Shaping a minibinder against a CENP-V/GFA domain protein

The target was a CENP-V/GFA domain-containing protein from Caulobacterales, possibly one domain of it, with this sequence: MSQPAEPFSATGRCLCGQVSWGVTGRLPPVGFCHCSQCRRVSGTGSNAVLSVKADRLVWLSGETALKAYALPSGWSTTFCETCGCPTPHLGPHGRWFVPAGSLDDQPDLAIAGHIFVADKPGWAVIGDEAPRFPAWPPKA

The starting binder had 84 residues: GFKYPENPSPKELRESLGRYLEENGAENISPIELLYMLMSNAADPQEQLELMFIAYEIEQEEDPGKKMAQYILDVADEKVKAAQ

Computed backbone of the complex, before any changes:
Amino acid sequence: MSQPAEPFSATGRCLCGQVSWGVTGRLPPVGFCHCSQCRRVSGTGSNAVLSVKADRLVWLSGETALKAYALPSGWSTTFCETCGCPTPHLGPHGRWFVPAGSLDDQPDLAIAGHIFVADKPGWAVIGDEAPRFPAWPPKA
Amino acid sequence: GFKYPENPSPKELRESLGRYLEENGAENISPIELLYMLMSNAADPQEQLELMFIAYEIEQEEDPGKKMAQYILDVADEKVKAAQ
């Protein structure tokens, strides 16, 4: 098990505990995507994640127990092979999308914003005042 | 102000923003307009989300308009290369 150069600012795990990770450095804010793909992956009104720079995530256990699913578009997700829980996965710009709900301690984090709110289901309520982006930029 | 092309290709975005910046500098471009331009060039919502986080980080820095504009040009250049 490798040791980080600096202490973990957060740790997280899947439901069964087989997959676990640590995050170093300053914790990033939470961001929300309300698109239909994110709703299906999360099972609720949005997917809530942290964007962690590539060198700030350290696997503590179970990296070999991950499974991935990808769409032809390049959209992808990873999850624990045992319990199905979403796990950190790399995005197209080399940052980890870390499921916010899987953090062990759940600190109060800033919220960066919400994208695809035009796809938000009516029963889901946004309770914060962070920026909201409907989907693609409005036409001029 | 900067005029934003409707649904620009990466090449169109690179050329229009680059020309504007050479003529005017970055100081007068709204960060929200830059963010919209960046997000319009995402391949899907997952990339758009990642770009929103990057924009959030840039907003915490000194001279965020200039840094955002340069980041957009870098992303556009990468996408133009990938299309060739």

The site spanned several target strands and loops. The binder's third helix ran from a nonpolar patch at the target's Ile115 and Phe116, past its polar His93 and Arg95, to the surface around its Pro29. The second helix lay against the target's Phe133, Pro137 and Pro138. All structures here were computed, and every statement about binding is a prediction from those models, not a measurement. The starting binder served as the initial working design, against which swaps were judged.

The first design combined Y4M, Y36F and E57L and was expected to reduce affinity sharply. Binder Tyr4 had grazed the target's Pro137, Tyr36 had rested on its Phe133, Pro137 and Pro138, and Glu57 had formed a salt bridge with its Arg95. The variant could not be placed reliably on the target, so its contacts offered no explanation. The working design stayed unchanged.

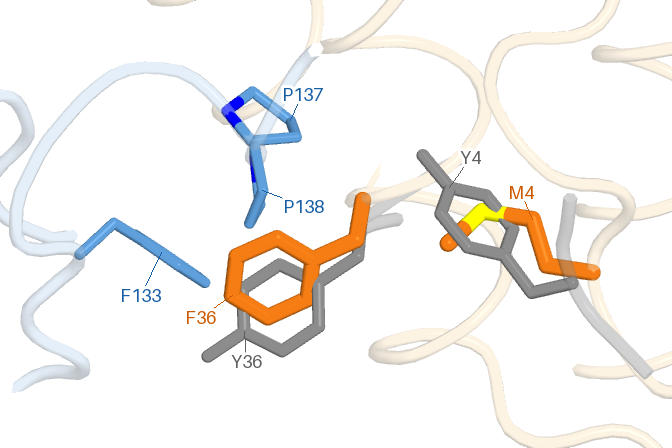
Y36F and Y4M with target Phe133, Pro137 and Pro138, with old side chains in gray, new ones in orange and target residues in blue. In every panel, a dashed line is a polar contact in that particular model; the discussion ignores those that don't recur across predictions.

Pairing E50L with E57A was predicted to lower affinity. Both swaps removed acids from the third helix. Glu50 had hydrogen-bonded to the backbone of target His93 and Arg95, where leucine could only pack, and Ala57 gave up the salt bridge. Binder Glu47 also lost its hold on target His93. This loop probably needed polar partners, though the two swaps could not be separated. Both were dropped.

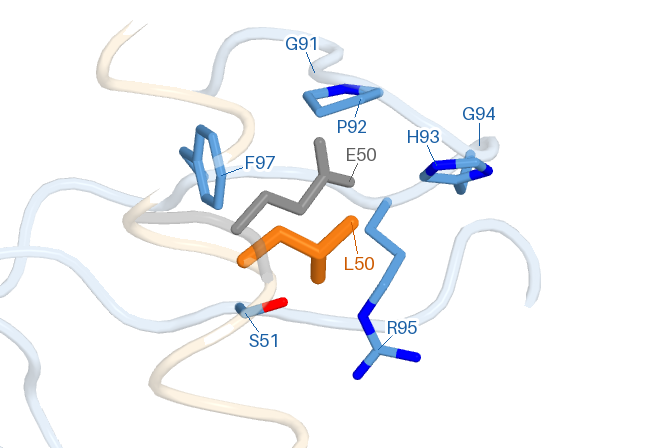
E50L with target Gly91, Pro92, His93, Arg95 and Phe97.

Y56D, farther along that helix, was expected to reduce affinity and was discarded. Tyrosine had covered the target's Pro29 and Ala112. Aspartate kept Pro29 and formed a salt bridge with target Arg26, but binder Phe53 lost contact with both Pro29 and Ala112. The new ion pair perhaps could not repay the cost of putting a short, strongly hydrated acid on a nonpolar surface.

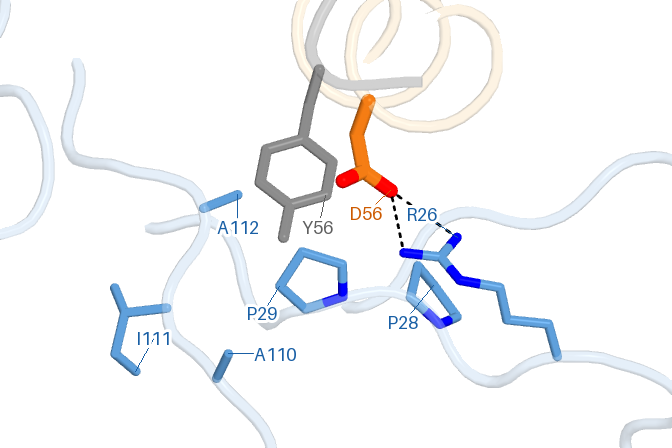
Y56D with target Arg26, Pro29 and Ala112.

With Y56H, predicted affinity was essentially unchanged. Histidine lay against target Pro29 and Ala112 as tyrosine had, although binder Phe53 lost touch with Pro29. A smaller ring apparently sufficed, but the working design kept tyrosine.

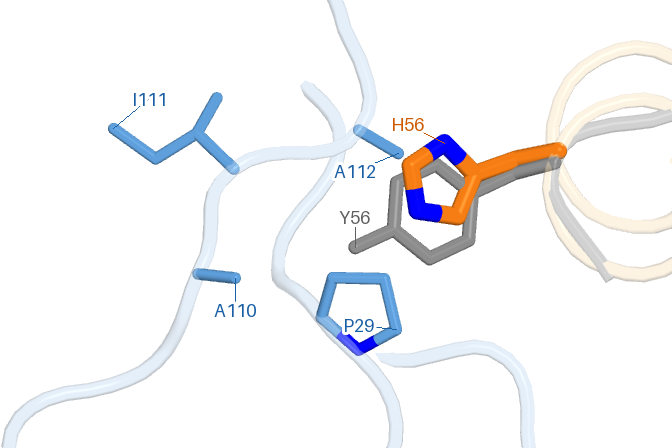
Y56H with target Pro29 and Ala112.

The next design, F53W, was expected to weaken binding. In the middle of the third helix, phenylalanine had nestled among the target's Pro29, Val30, Gly31, Val49, Leu50, Ser51 and Ala112. Tryptophan reached only Pro28, Pro29 and Ser51, suggesting that its double ring was too large to settle there. Phenylalanine stayed.

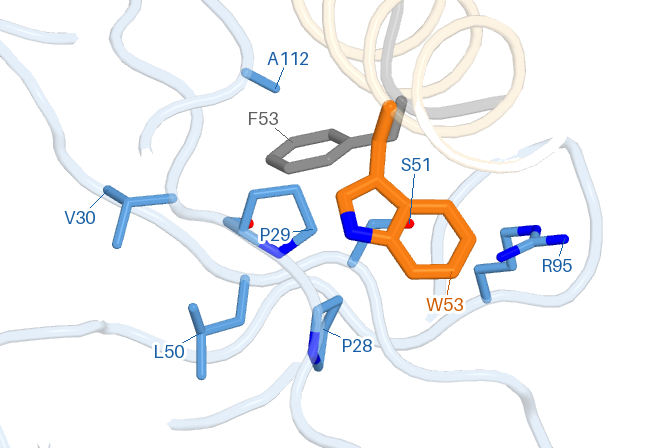
F53W with target Pro28, Pro29, Leu50 and Ser51.

Together, P8G, D44N and Q48M were expected to enhance affinity greatly. Binder loop position 8 made no lasting target contact with either residue. Asp44, just before the third helix, had only skimmed the target, whereas asparagine hydrogen-bonded to the backbone of target Ser73 and packed on Trp75. Met48 kept glutamine's contacts with target Ile115 and Phe116 and added Trp136 and Pro137. A flexible, nonpolar chain plausibly suited that patch, though the gain belonged to the three swaps jointly. This became the working design.

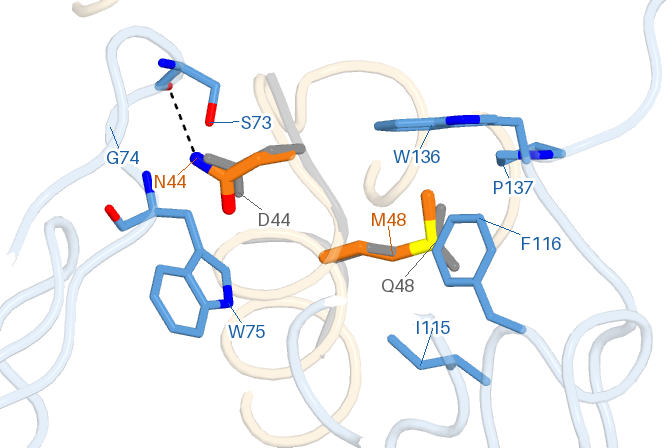
Q48M and D44N with target Ser73, Trp75, Ile115, Phe116, Trp136 and Pro137.

N41L, at the end of the second helix, was also predicted to enhance affinity and was carried forward. Neither residue touched the target consistently, so the contacts did not explain the gain. Leucine favors helices more than asparagine does and may have steadied the binder.

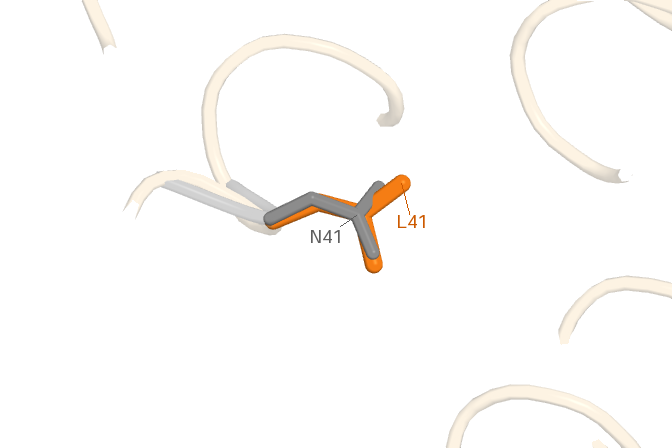
N41L, with no target residue near enough to be drawn.

Combining Y56R and E57D left expected affinity about level. Arginine, whose long stem can pack like a hydrocarbon, still covered target Pro29 and Ala112, and the shorter acid still reached target Arg95. Both roles seemed to be preserved, and neither swap was adopted.

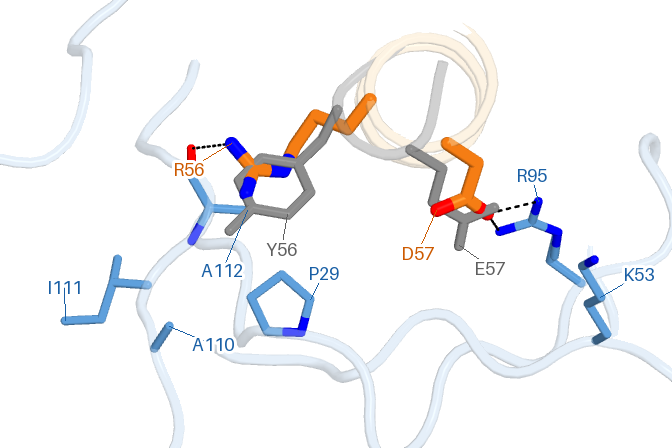
Y56R and E57D with target Pro29, Arg95 and Ala112.

For M48K, the prediction was a steep fall in affinity. Lysine still touched the target's Ile115, Phe116 and Trp136 but lost Pro137, while binder Pro45 lost target Trp136 and binder Tyr4 lost target Lys139. The likely cost was drawing a charged amine out of water into a hydrophobic cluster. Methionine remained.

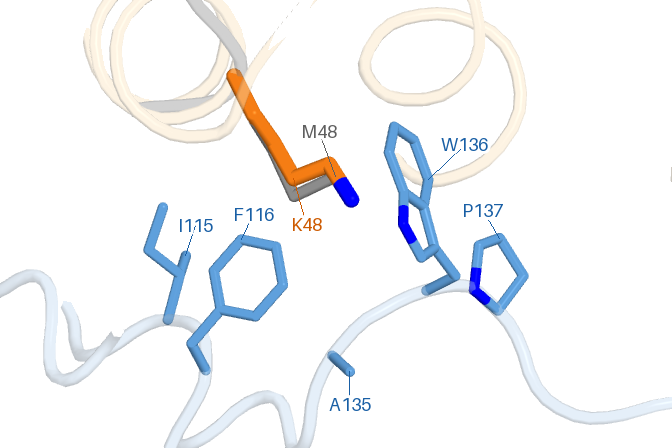
M48K with target Ile115, Phe116, Trp136 and Pro137.

A design carrying M39W and Y71T was expected to enhance affinity. Met39, on the second helix, had by now only light contact with the target, whereas tryptophan packed on its Ile115, Phe133 and Pro137. On the fourth helix, threonine gave up tyrosine's faint contact with target His93. The broad indole may have filled space over the nonpolar patch, but neither swap was tested alone. Both entered the working design.

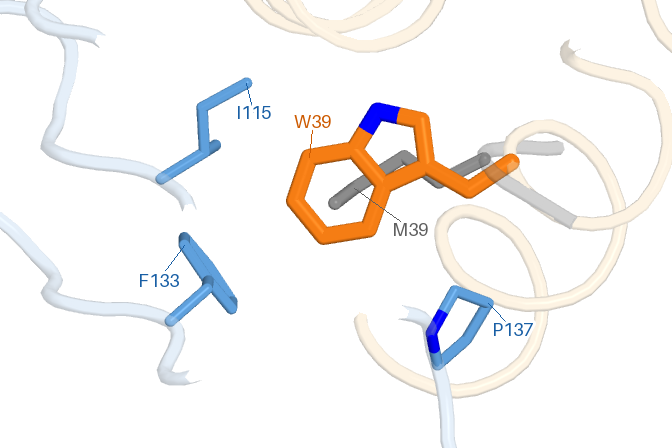
M39W with target Ile115, Phe133 and Pro137.

L49A with F53Y was predicted to reduce affinity. On the third helix, Leu49 had packed against the target's Gly31, Val49, Phe97 and Ile115, and alanine merely brushed the last two. Tyr53 made hydrogen bonds to the backbone of target Pro29, Gly31 and Val49 but no longer packed on Val30 or Val49. Those bonds apparently did not make up for the lost packing and the burial of a hydroxyl. The pair was set aside.

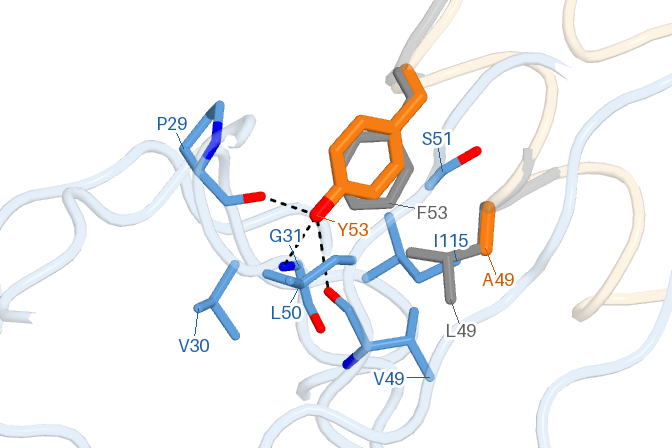
F53Y and L49A with target Pro29, Gly31, Val49 and Ile115.

Little change in affinity was expected from N44F and Y56W. Phe44 traded asparagine's hydrogen bond for packing on the target's Ser73, Gly74, Trp75 and Pro92, while Trp56 kept target Pro29 but lost Ala112. Either both positions were tolerant or their effects cancelled. The working design stood.

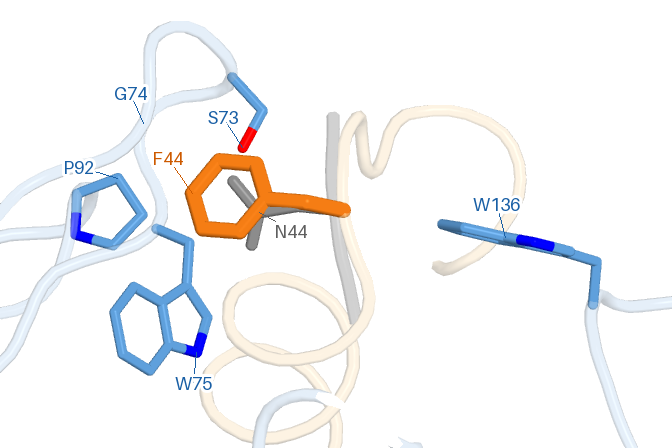
N44F with target Ser73, Gly74, Trp75 and Pro92.

The swaps I32A and A42L were expected to reduce affinity substantially. Ala32, on the second helix, still touched target Phe133, and Leu42, in the following loop, turned a glancing contact with target Trp136 into packing. However, binder Tyr36 lost target Phe133 and Pro138, hinting that the second helix had shifted. Neither swap was kept.

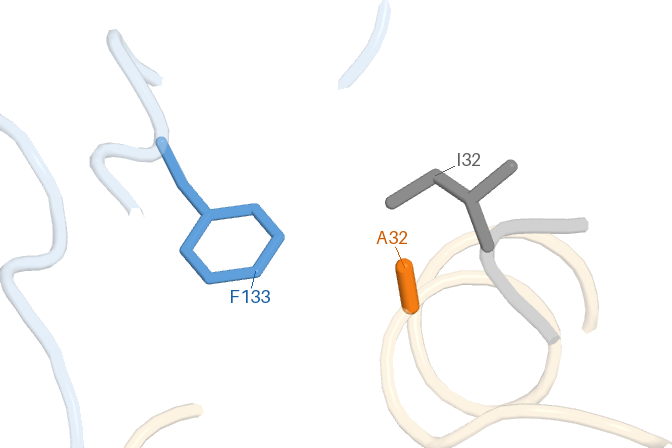
I32A with target Phe133.

Y36P with A43L likewise brought a large predicted loss of affinity and was rejected. Proline barely reached target Pro137, where tyrosine had spanned Phe133, Pro137 and Pro138, and binder Ile32 lost Phe133 too. Loop position 43 only grazed target Ser73 and Trp136 with either residue. Proline lacks both an aromatic face and the backbone NH that a helix needs, making it the likelier, though unproven, cause.

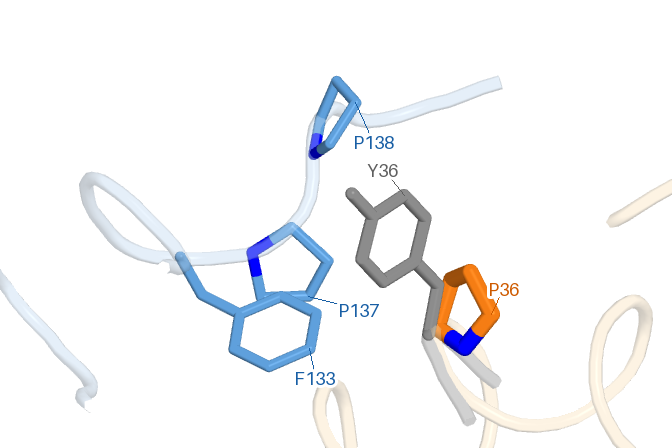
Y36P with target Phe133, Pro137 and Pro138.

L51Q was expected to leave affinity much as it was. On the third helix, leucine had packed against target His93, and glutamine hydrogen-bonded to it instead. Histidine can offer either interaction, which may explain the even trade. Leucine was retained.

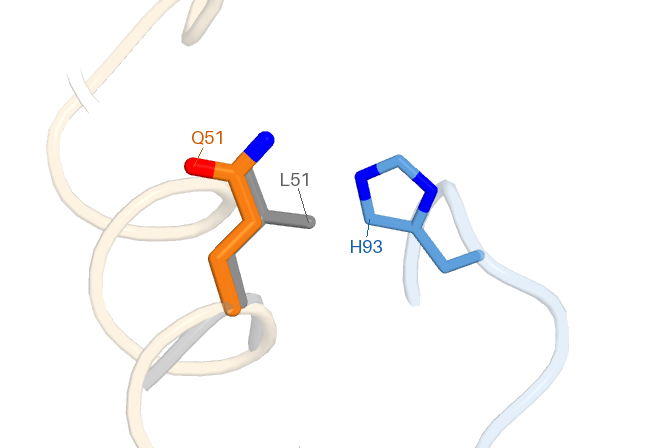
L51Q with target His93.

Introducing Q46E and L51G was expected to reduce affinity. Near the start of the third helix, Glu46 kept glutamine's hydrogen bond to target His89 but lost the one to the backbone of Ser76, perhaps because a carboxylate cannot donate. Gly51 left target His93 and may have loosened the helix. Binder Asn44 and Glu47 also lost their hydrogen bonds. Neither swap was carried forward.

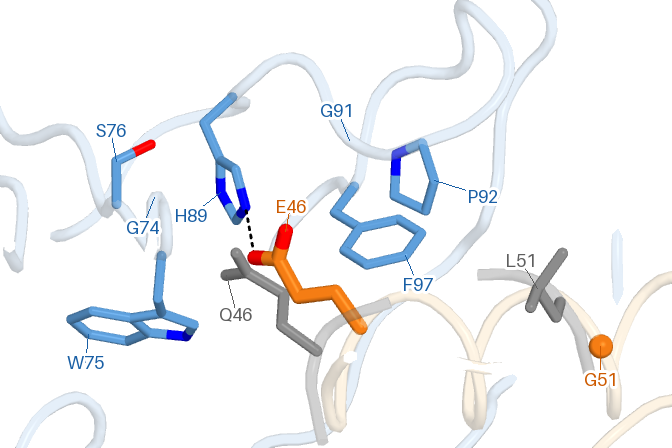
Q46E and L51G with target Trp75, Ser76, His89 and Phe97.

The best design overall carried P8G, M39W, N41L, D44N, Q48M and Y71T. Its interface was modeled with confidence, and it was expected to bind far more tightly than the starting binder.

Its sequence was: GFKYPENGSPKELRESLGRYLEENGAENISPIELLYMLWSLAANPQEMLELMFIAYEIEQEEDPGKKMAQTILDVADEKVKAAQ

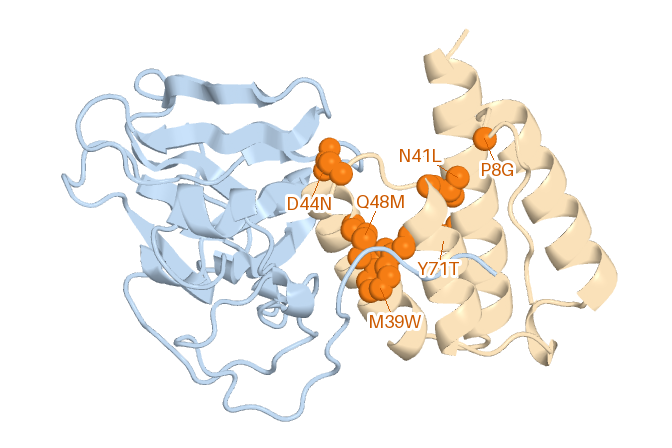
The final complex, with the target in pale blue, the binder in pale orange and side chains that differ from the start as orange spheres.

The predictions favored a binder that covered the target's Ile115, Phe116, Phe133, Trp136 and Pro137 with nonpolar or aromatic side chains: Met48, Trp39 and Tyr36, supported by Ile32. Leu49 and Phe53 filled the neighboring surface around target Gly31 and Val49. Polar partners were favored elsewhere, with Gln46 facing target Ser76 and His89, Glu50 bonding to the backbone of target His93 and Arg95, and an acid at 57 pairing with Arg95. Binder positions 44, 51 and 56 allowed more variety, and leucine was preferred at 41, away from the interface.

The clearest swaps to avoid, each tested alone, were lysine at 48, tryptophan at 53 and aspartate at 56. From combined swaps, the predictions also argued against proline or glycine within the contacting helices, trimming Ile32 or Leu49, and removing the acids facing target Arg95. They favored close-fitting side chains matched to the local polarity, since a new salt bridge or hydrogen bond did not by itself ensure higher expected affinity.